The binder covers a patch of 7,8-dihydroneopterin aldolase from Cyanobacteriota made up of neighboring helices, the loop leading out of one of them, and the C-terminal end of the chain. This surface mixes nonpolar side chains with charged and polar groups. The binder is a nanobody, and residues are numbered sequentially along each chain, not by an antibody scheme.

Target sequence: MDSIQLTGIRYYGYTGYLPEERVLGQWFEVDLTIWLDLATAGQSDAIEDTFDYRGAIAAIKQLITTSKFSLIERLASAIAESVLEFPQVKQVQVRLTKVAPPIPDFTGKISIEIVRTQI

Starting nanobody: QLQLVESGGGLVQPGGSLRLSCEASGFTVSDYAMGWYRQAPGKQRELVAYIVRIGVTQYADSVKGRFTISRDNAKNTVYLQMNSLRPEDTAIYYCAKQNTDEGGYISYYWGKGTPVTVSS

All structures and outcomes here are computed rather than measured, so every verdict on binding is a prediction. Each step makes one or more replacements in the current lead, the best design so far, and is judged against it.

What does I106R, in CDR3, do to the starting design?

Prediction: I106R is expected to enhance affinity greatly. The binder's Ile106 touches only the target's Gln118. Arginine keeps that contact, lies against target Pro87, and hydrogen-bonds to the target backbone at Leu84, Phe86, Pro87 and Val89. The gain probably arises because its long side chain carries a group rich in hydrogen-bond donors to the carbonyl oxygens where the helix gives way to the loop. This variant becomes the current lead.

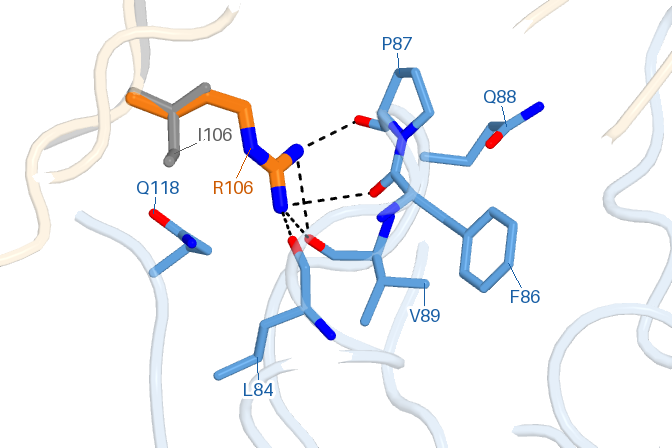
I106R, with the old side chain in gray, the new one in orange, and target Leu84, Phe86, Pro87, Gln88, Val89 and Gln118 in blue. Each close-up shows one of several predicted models, with close polar atoms joined by dashes; some don't hold up in repeat predictions, and the text doesn't count them.

How does Y50R, in CDR2, fare?

Prediction: Y50R is strongly disfavored by the calculation. The binder's Tyr50 hydrogen-bonds to the backbone of target Glu85 and rests against target Pro87. With arginine, the nanobody cannot be placed reliably on the target. Arginine can donate hydrogen bonds too, but it probably cannot reproduce the fit of an aromatic ring against proline.

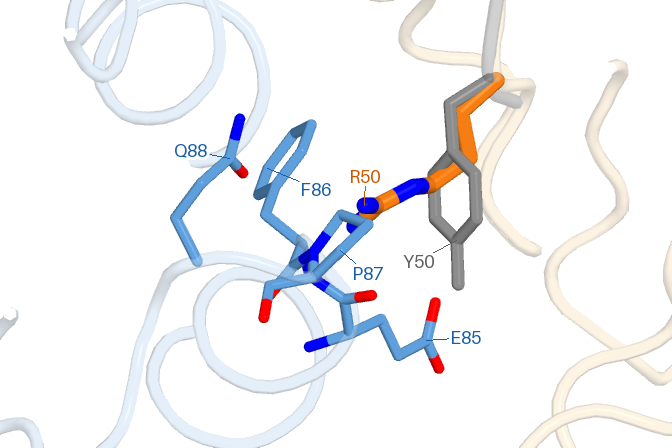
Y50R laid onto the earlier design's pose, beside target Glu85, Phe86, Pro87 and Gln88.

What follows from I54N in CDR2?

Prediction: I54N is expected to hurt badly. The binder's Ile54 nestles against Ala59, Gln62 and Leu63 on a target helix, and its backbone hydrogen-bonds to that glutamine. The variant has no dependable modeled complex. A polar amide is plausibly a poor match for this largely nonpolar spot.

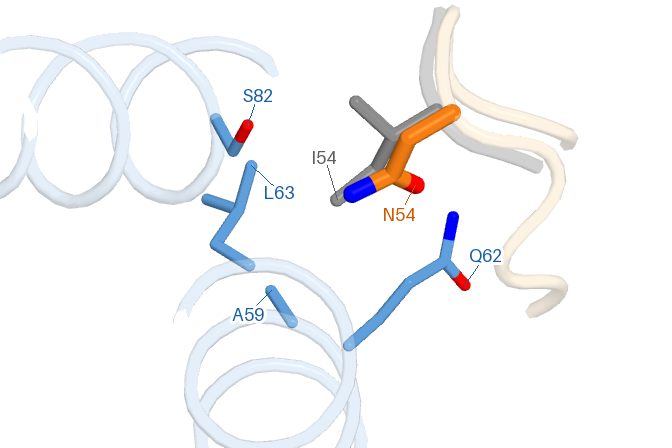
I54N superimposed on the earlier design's pose, with target Ala59, Gln62, Leu63 and Ser82.

And I54W, at the same position?

Prediction: I54W underperforms in silico by a wide margin, and its position on the target is uncertain. Tryptophan is hydrophobic but much bulkier than isoleucine, which suggests that the space beside target Ala59 and Leu63 selects for shape as well as nonpolar character.

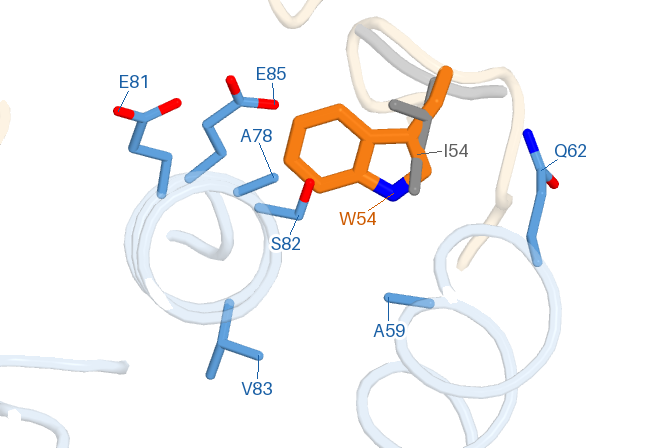
I54W overlaid on the earlier design's pose, among target residues including Ala59, Gln62, Ser82 and Glu85.

What is the effect of R53Q+Q58F, both in CDR2?

Prediction: R53Q+Q58F is expected to reduce affinity sharply. In the current lead, binder Arg53 holds target Glu85 through a salt bridge, close packing and a backbone hydrogen bond, while binder Gln58 touches target Phe86 and hydrogen-bonds to target Gln88. No trustworthy arrangement emerges for the variant. Losing the positive charge, losing the amide, or both could be responsible.

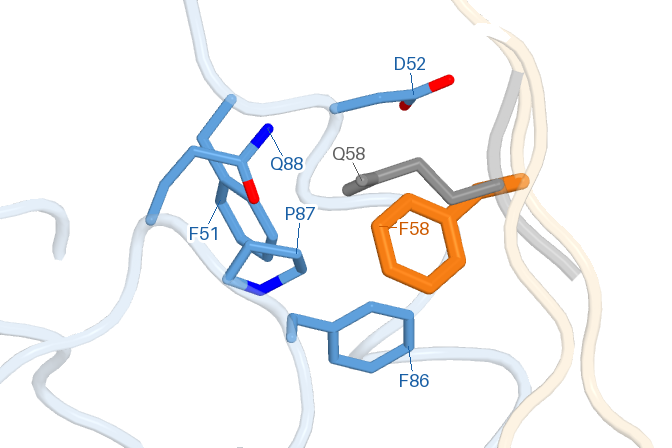
Q58F laid onto the earlier design's pose, near target Phe51, Asp52, Phe86, Pro87 and Gln88.

How does T57A+R106I, spanning CDR2 and CDR3, compare with the current lead?

Prediction: The calculation heavily disfavors T57A+R106I. Binder position 57 makes no lasting contact with the target as either threonine or alanine. Isoleucine at 106 gives up the hydrogen bonds to the target backbone and retains only the contact with target Gln118. This reverses the first step, so R106I is probably enough to explain the loss.

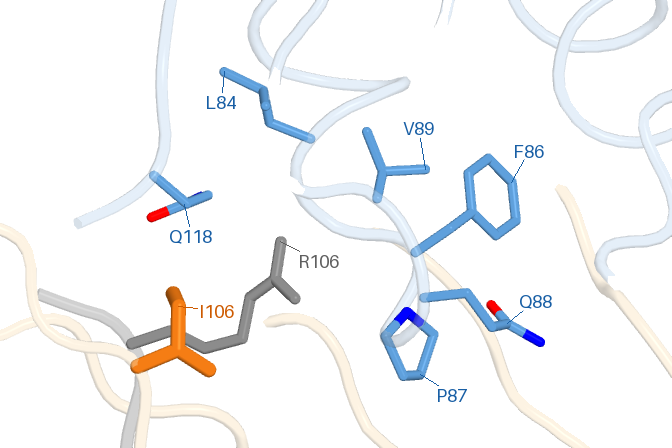
R106I with target Leu84, Phe86, Pro87, Gln88, Val89 and Gln118.

Does V52W, in CDR2, help or hurt?

Prediction: V52W is expected to hurt a great deal. The binder's Val52 sits against target Glu85 and Phe86, in the middle of the interface. The tryptophan variant settles into no clear binding mode, perhaps because its double ring needs more room than this site offers.

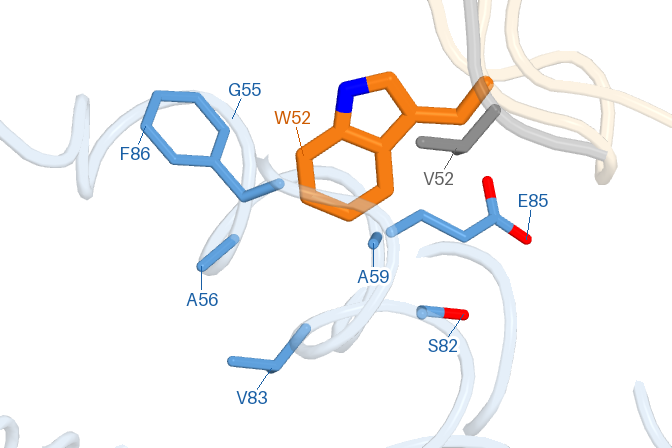
V52W among target residues including Gly55, Ala59, Ser82, Glu85 and Phe86.

What happens with I54L+G104F, in CDR2 and CDR3?

Prediction: In silico, I54L+G104F severely underperforms the current lead. Before the change, binder Ile54 fits against target Ala59, Gln62 and Leu63, and binder Gly104 shares a backbone-to-backbone hydrogen bond with target Ile119. Afterward, the complex is too uncertain to read. Leucine branches differently from isoleucine, and phenylalanine restricts the backbone more than glycine does, but neither can be singled out as the cause.

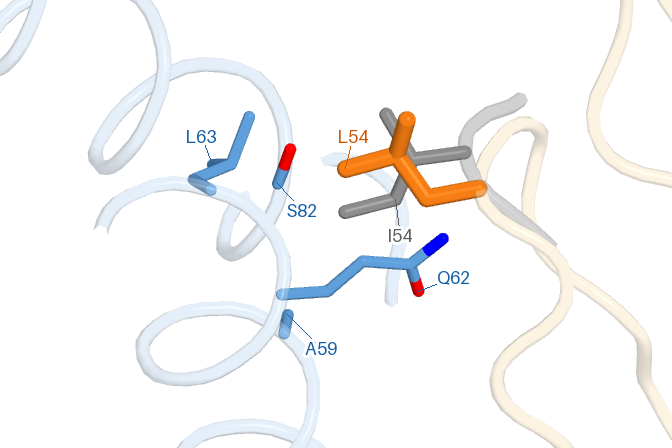
I54L beside target Ala59, Gln62, Leu63 and Ser82.

Where does R106V, in CDR3, leave the design?

Prediction: R106V is expected to reduce affinity substantially, and the variant has no reliable placement. Valine's short hydrocarbon side chain cannot donate the hydrogen bonds that arginine makes to the target backbone around Pro87, which likely accounts for the drop.

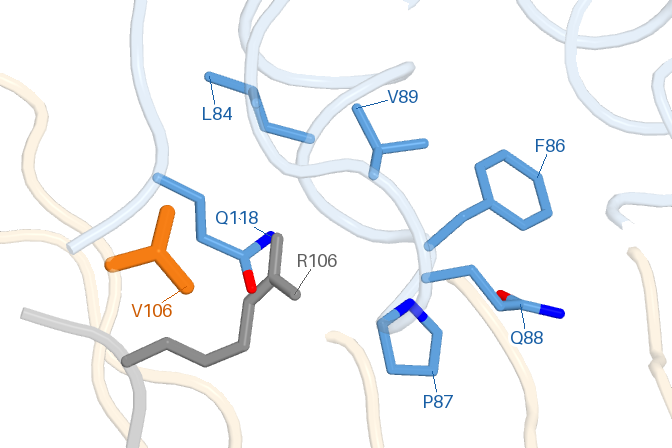
R106V with target Leu84, Phe86, Pro87, Gln88, Val89 and Gln118.

What about an aromatic ring there, with R106F?

Prediction: R106F is also strongly disfavored by the calculation. Phenylalanine still leans on target Gln118, but the contact with target Pro87 and the hydrogen bonds to the backbone disappear. Bulk alone apparently cannot stand in for arginine's polar tip.

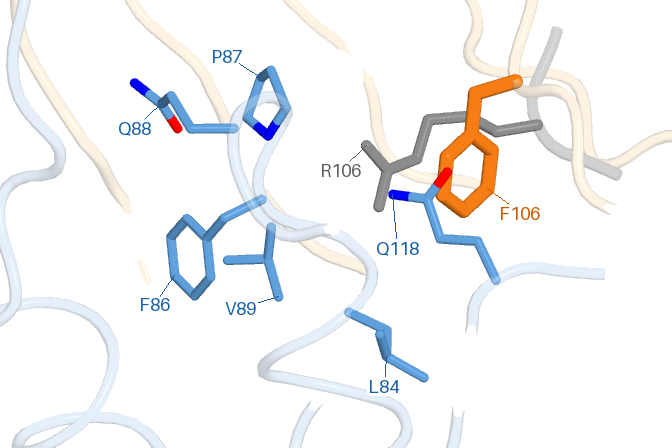
R106F alongside target Leu84, Phe86, Pro87, Gln88, Val89 and Gln118.

How does the design respond to Q58D in CDR2?

Prediction: Q58D is expected to hurt considerably. The binder's Gln58 reaches target Phe86 and Gln88, whereas the aspartate variant yields no convincing complex. Aspartate may be too short to keep those contacts, and its negative charge could be unwelcome near target Asp52.

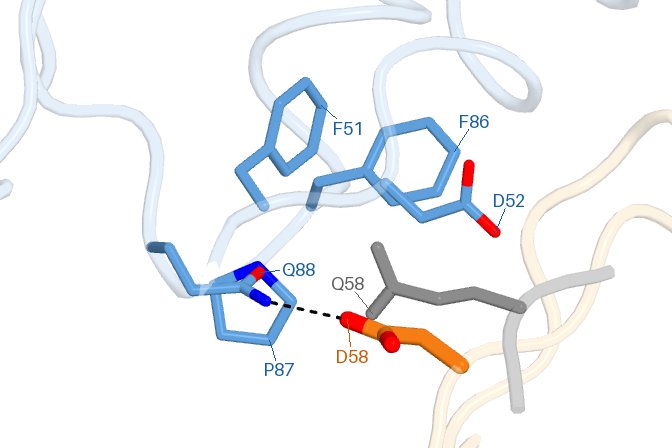
Q58D near target Phe51, Asp52, Phe86, Pro87 and Gln88.

What comes of R53K+G103S, in CDR2 and CDR3?

Prediction: R53K+G103S outperforms the current lead in silico. Binder Lys53 preserves arginine's salt bridge, packing and backbone hydrogen bond with target Glu85, and binder Ser103 only grazes target Ile119, as glycine does. Elsewhere, binder Gln58 gains a contact with target Phe51, while binder Gly104 loses its hydrogen bond to target Ile119. These shifts do not clearly explain the gain, and neither replacement can take the credit alone. Both are carried forward.

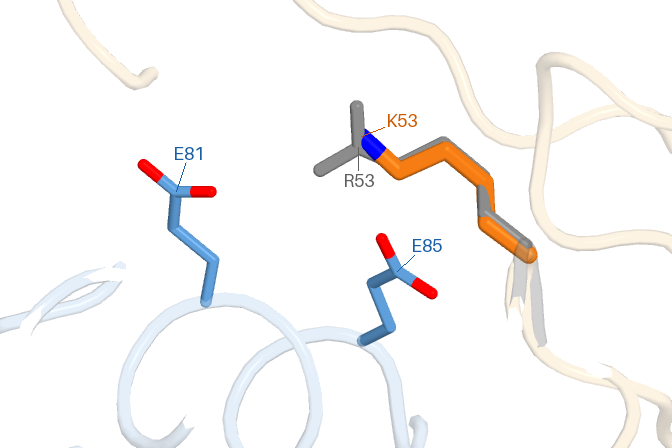
R53K with target Glu81 and Glu85.

How does V52F, in CDR2, perform in this background?

Prediction: V52F is expected to reduce affinity steeply. Valine fits against target Glu85 and Phe86, but with phenylalanine the nanobody's placement becomes doubtful. Together with the tryptophan result, this suggests that an aromatic ring crowds the site.

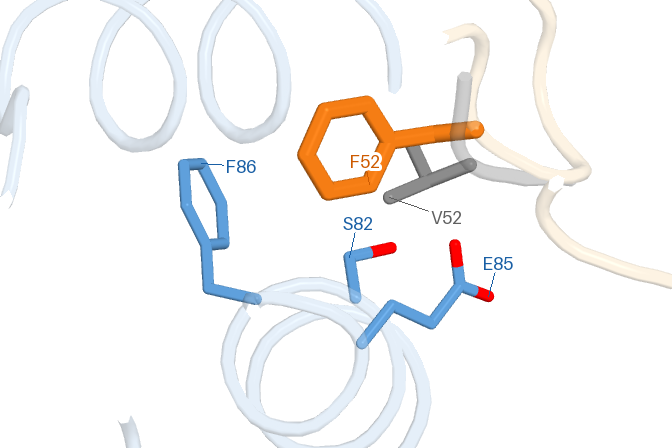
V52F beside target Ser82, Glu85 and Phe86.

What does Y105K, in CDR3, change?

Prediction: Y105K is expected to leave affinity about the same. The binder's Tyr105 only brushes target Ile119, and lysine lies more fully against it. Binder Gly104 regains its backbone hydrogen bond to that residue, while binder Gln58 loses touch with target Phe51. These changes may offset one another. The current lead keeps its tyrosine.

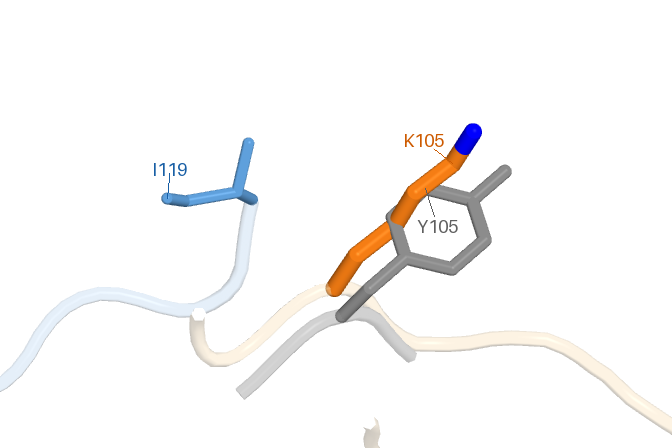
Y105K next to target Ile119.

What results from V52P+Q98N, in CDR2 and CDR3?

Prediction: V52P+Q98N greatly underperforms in silico. In the current lead, binder Val52 contacts target Glu85 and Phe86, and binder Gln98 hydrogen-bonds to the backbone of that glutamate. The variant's binding geometry is unresolved. Proline may distort CDR2 and the shorter asparagine may fail to reach its partner, but their effects cannot be separated here.

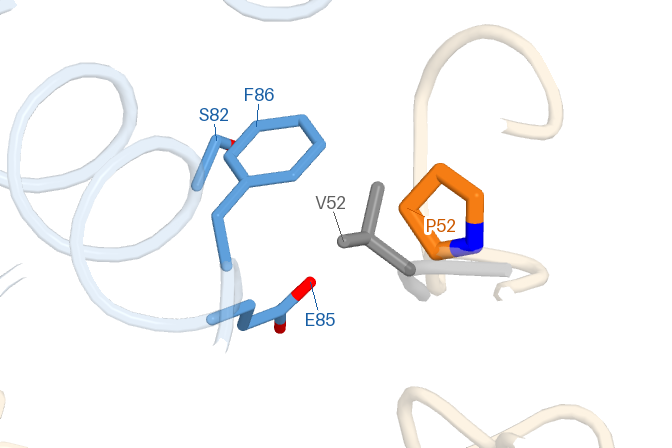
V52P with target Ser82, Glu85 and Phe86.

How does V52I, in CDR2, fare?

Prediction: V52I is favored by the calculation. Isoleucine keeps valine's contacts with target Glu85 and Phe86 and also reaches target Ser82. One extra carbon plausibly fills a small gap that cannot take a ring. The binder's framework Asp61 now lies close to the like-charged target Glu48, apparently without cancelling the benefit. This variant becomes the current lead.

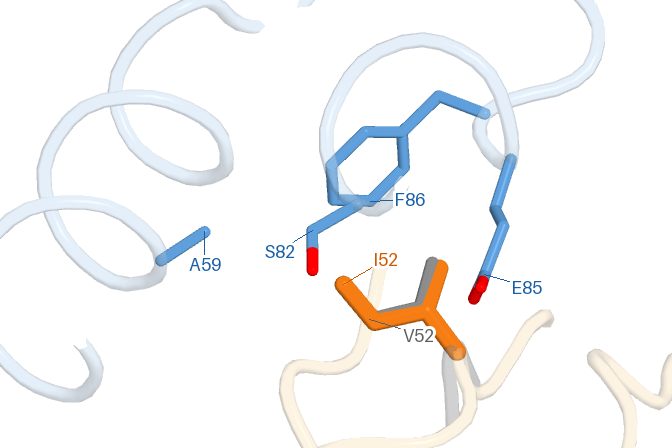
V52I among target Ala59, Ser82, Glu85 and Phe86.

What does A33K+Y105I, in CDR1 and CDR3, do?

Prediction: A33K+Y105I is expected to hurt severely. Binder Ala33 rests against target Glu85, and lysine instead hydrogen-bonds to that residue's backbone. Binder Tyr105 contacts target Ile119 in the current lead, but isoleucine finds no steady partner. Although binder Arg106 gains a hydrogen bond to target Gln118, target Glu85 loses its hydrogen bond from binder Tyr50 and its salt bridge with binder Lys53, and binder Ile52 parts from target Ser82. The new lysine may disturb the arrangement around the glutamate, though either replacement could contribute.

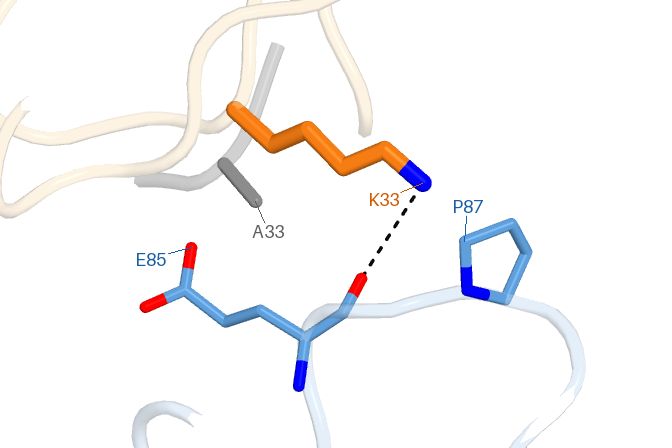
A33K beside target Glu85 and Pro87.

What is the outcome of S103F+R106D, both in CDR3?

Prediction: S103F+R106D underperforms in silico. Binder position 103 just skims target Ile119 with either side chain. Aspartate at 106 trades arginine's network for a hydrogen bond from its own backbone to target Gln118. Binder Tyr105 picks up contacts with target Leu84 and Gln118, and binder Asp61 no longer sits close to target Glu48. The loss is consistent with an acid being poorly suited to backbone carbonyls, although this pair does not isolate R106D.

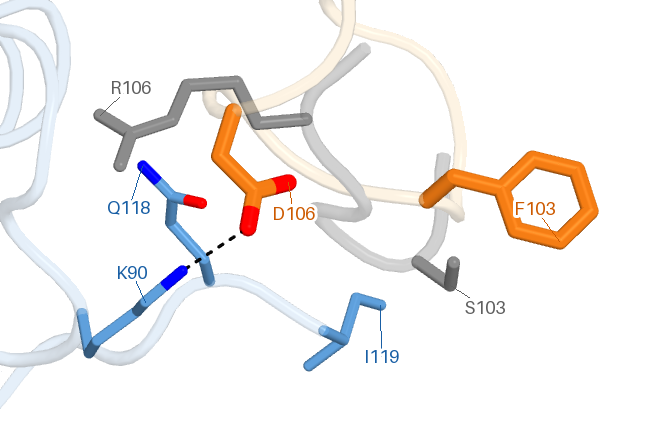
S103F+R106D, with the old binder laid onto the new pose, near target Lys90, Gln118 and Ile119.

The best design overall carries V52I+R53K+G103S+I106R. It far outperforms the start in silico, and its interface is predicted with confidence.

Final nanobody: QLQLVESGGGLVQPGGSLRLSCEASGFTVSDYAMGWYRQAPGKQRELVAYIIKIGVTQYADSVKGRFTISRDNAKNTVYLQMNSLRPEDTAIYYCAKQNTDESGYRSYYWGKGTPVTVSS

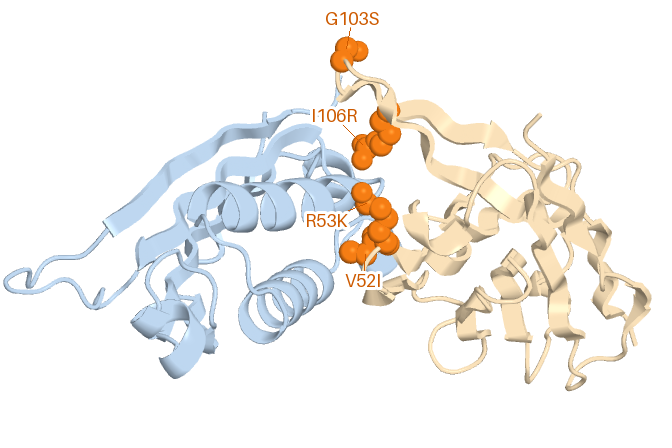
The whole final complex, with the target in pale blue, the binder in pale orange, and side chains that differ from the start as orange spheres.

Against this target, the predictions favor a binder that grips the stretch from target Leu84 to Val89. The clearest preference is for arginine at binder position 106, where it can donate hydrogen bonds to the target backbone. Target Glu85 is the other focus, and the favored designs surround it with a small Ala33, hydrogen bonds from Tyr50 and Gln98, and a positive side chain at 53. Along the helices, they use medium-sized aliphatic residues: isoleucine at binder positions 52 and 54, with the unvaried Val56 alongside. Glutamine is preferred to aspartate at binder position 58, while the peripheral position 105 accepts tyrosine or lysine about equally.

The predictions argue against aromatic rings at binder position 52, asparagine or tryptophan at 54, arginine at 50, and nonpolar side chains at 106. Lysine at 33, proline at 52, glutamine at 53 and aspartate at 106 also call for caution, though each appears only as part of a disfavored pair.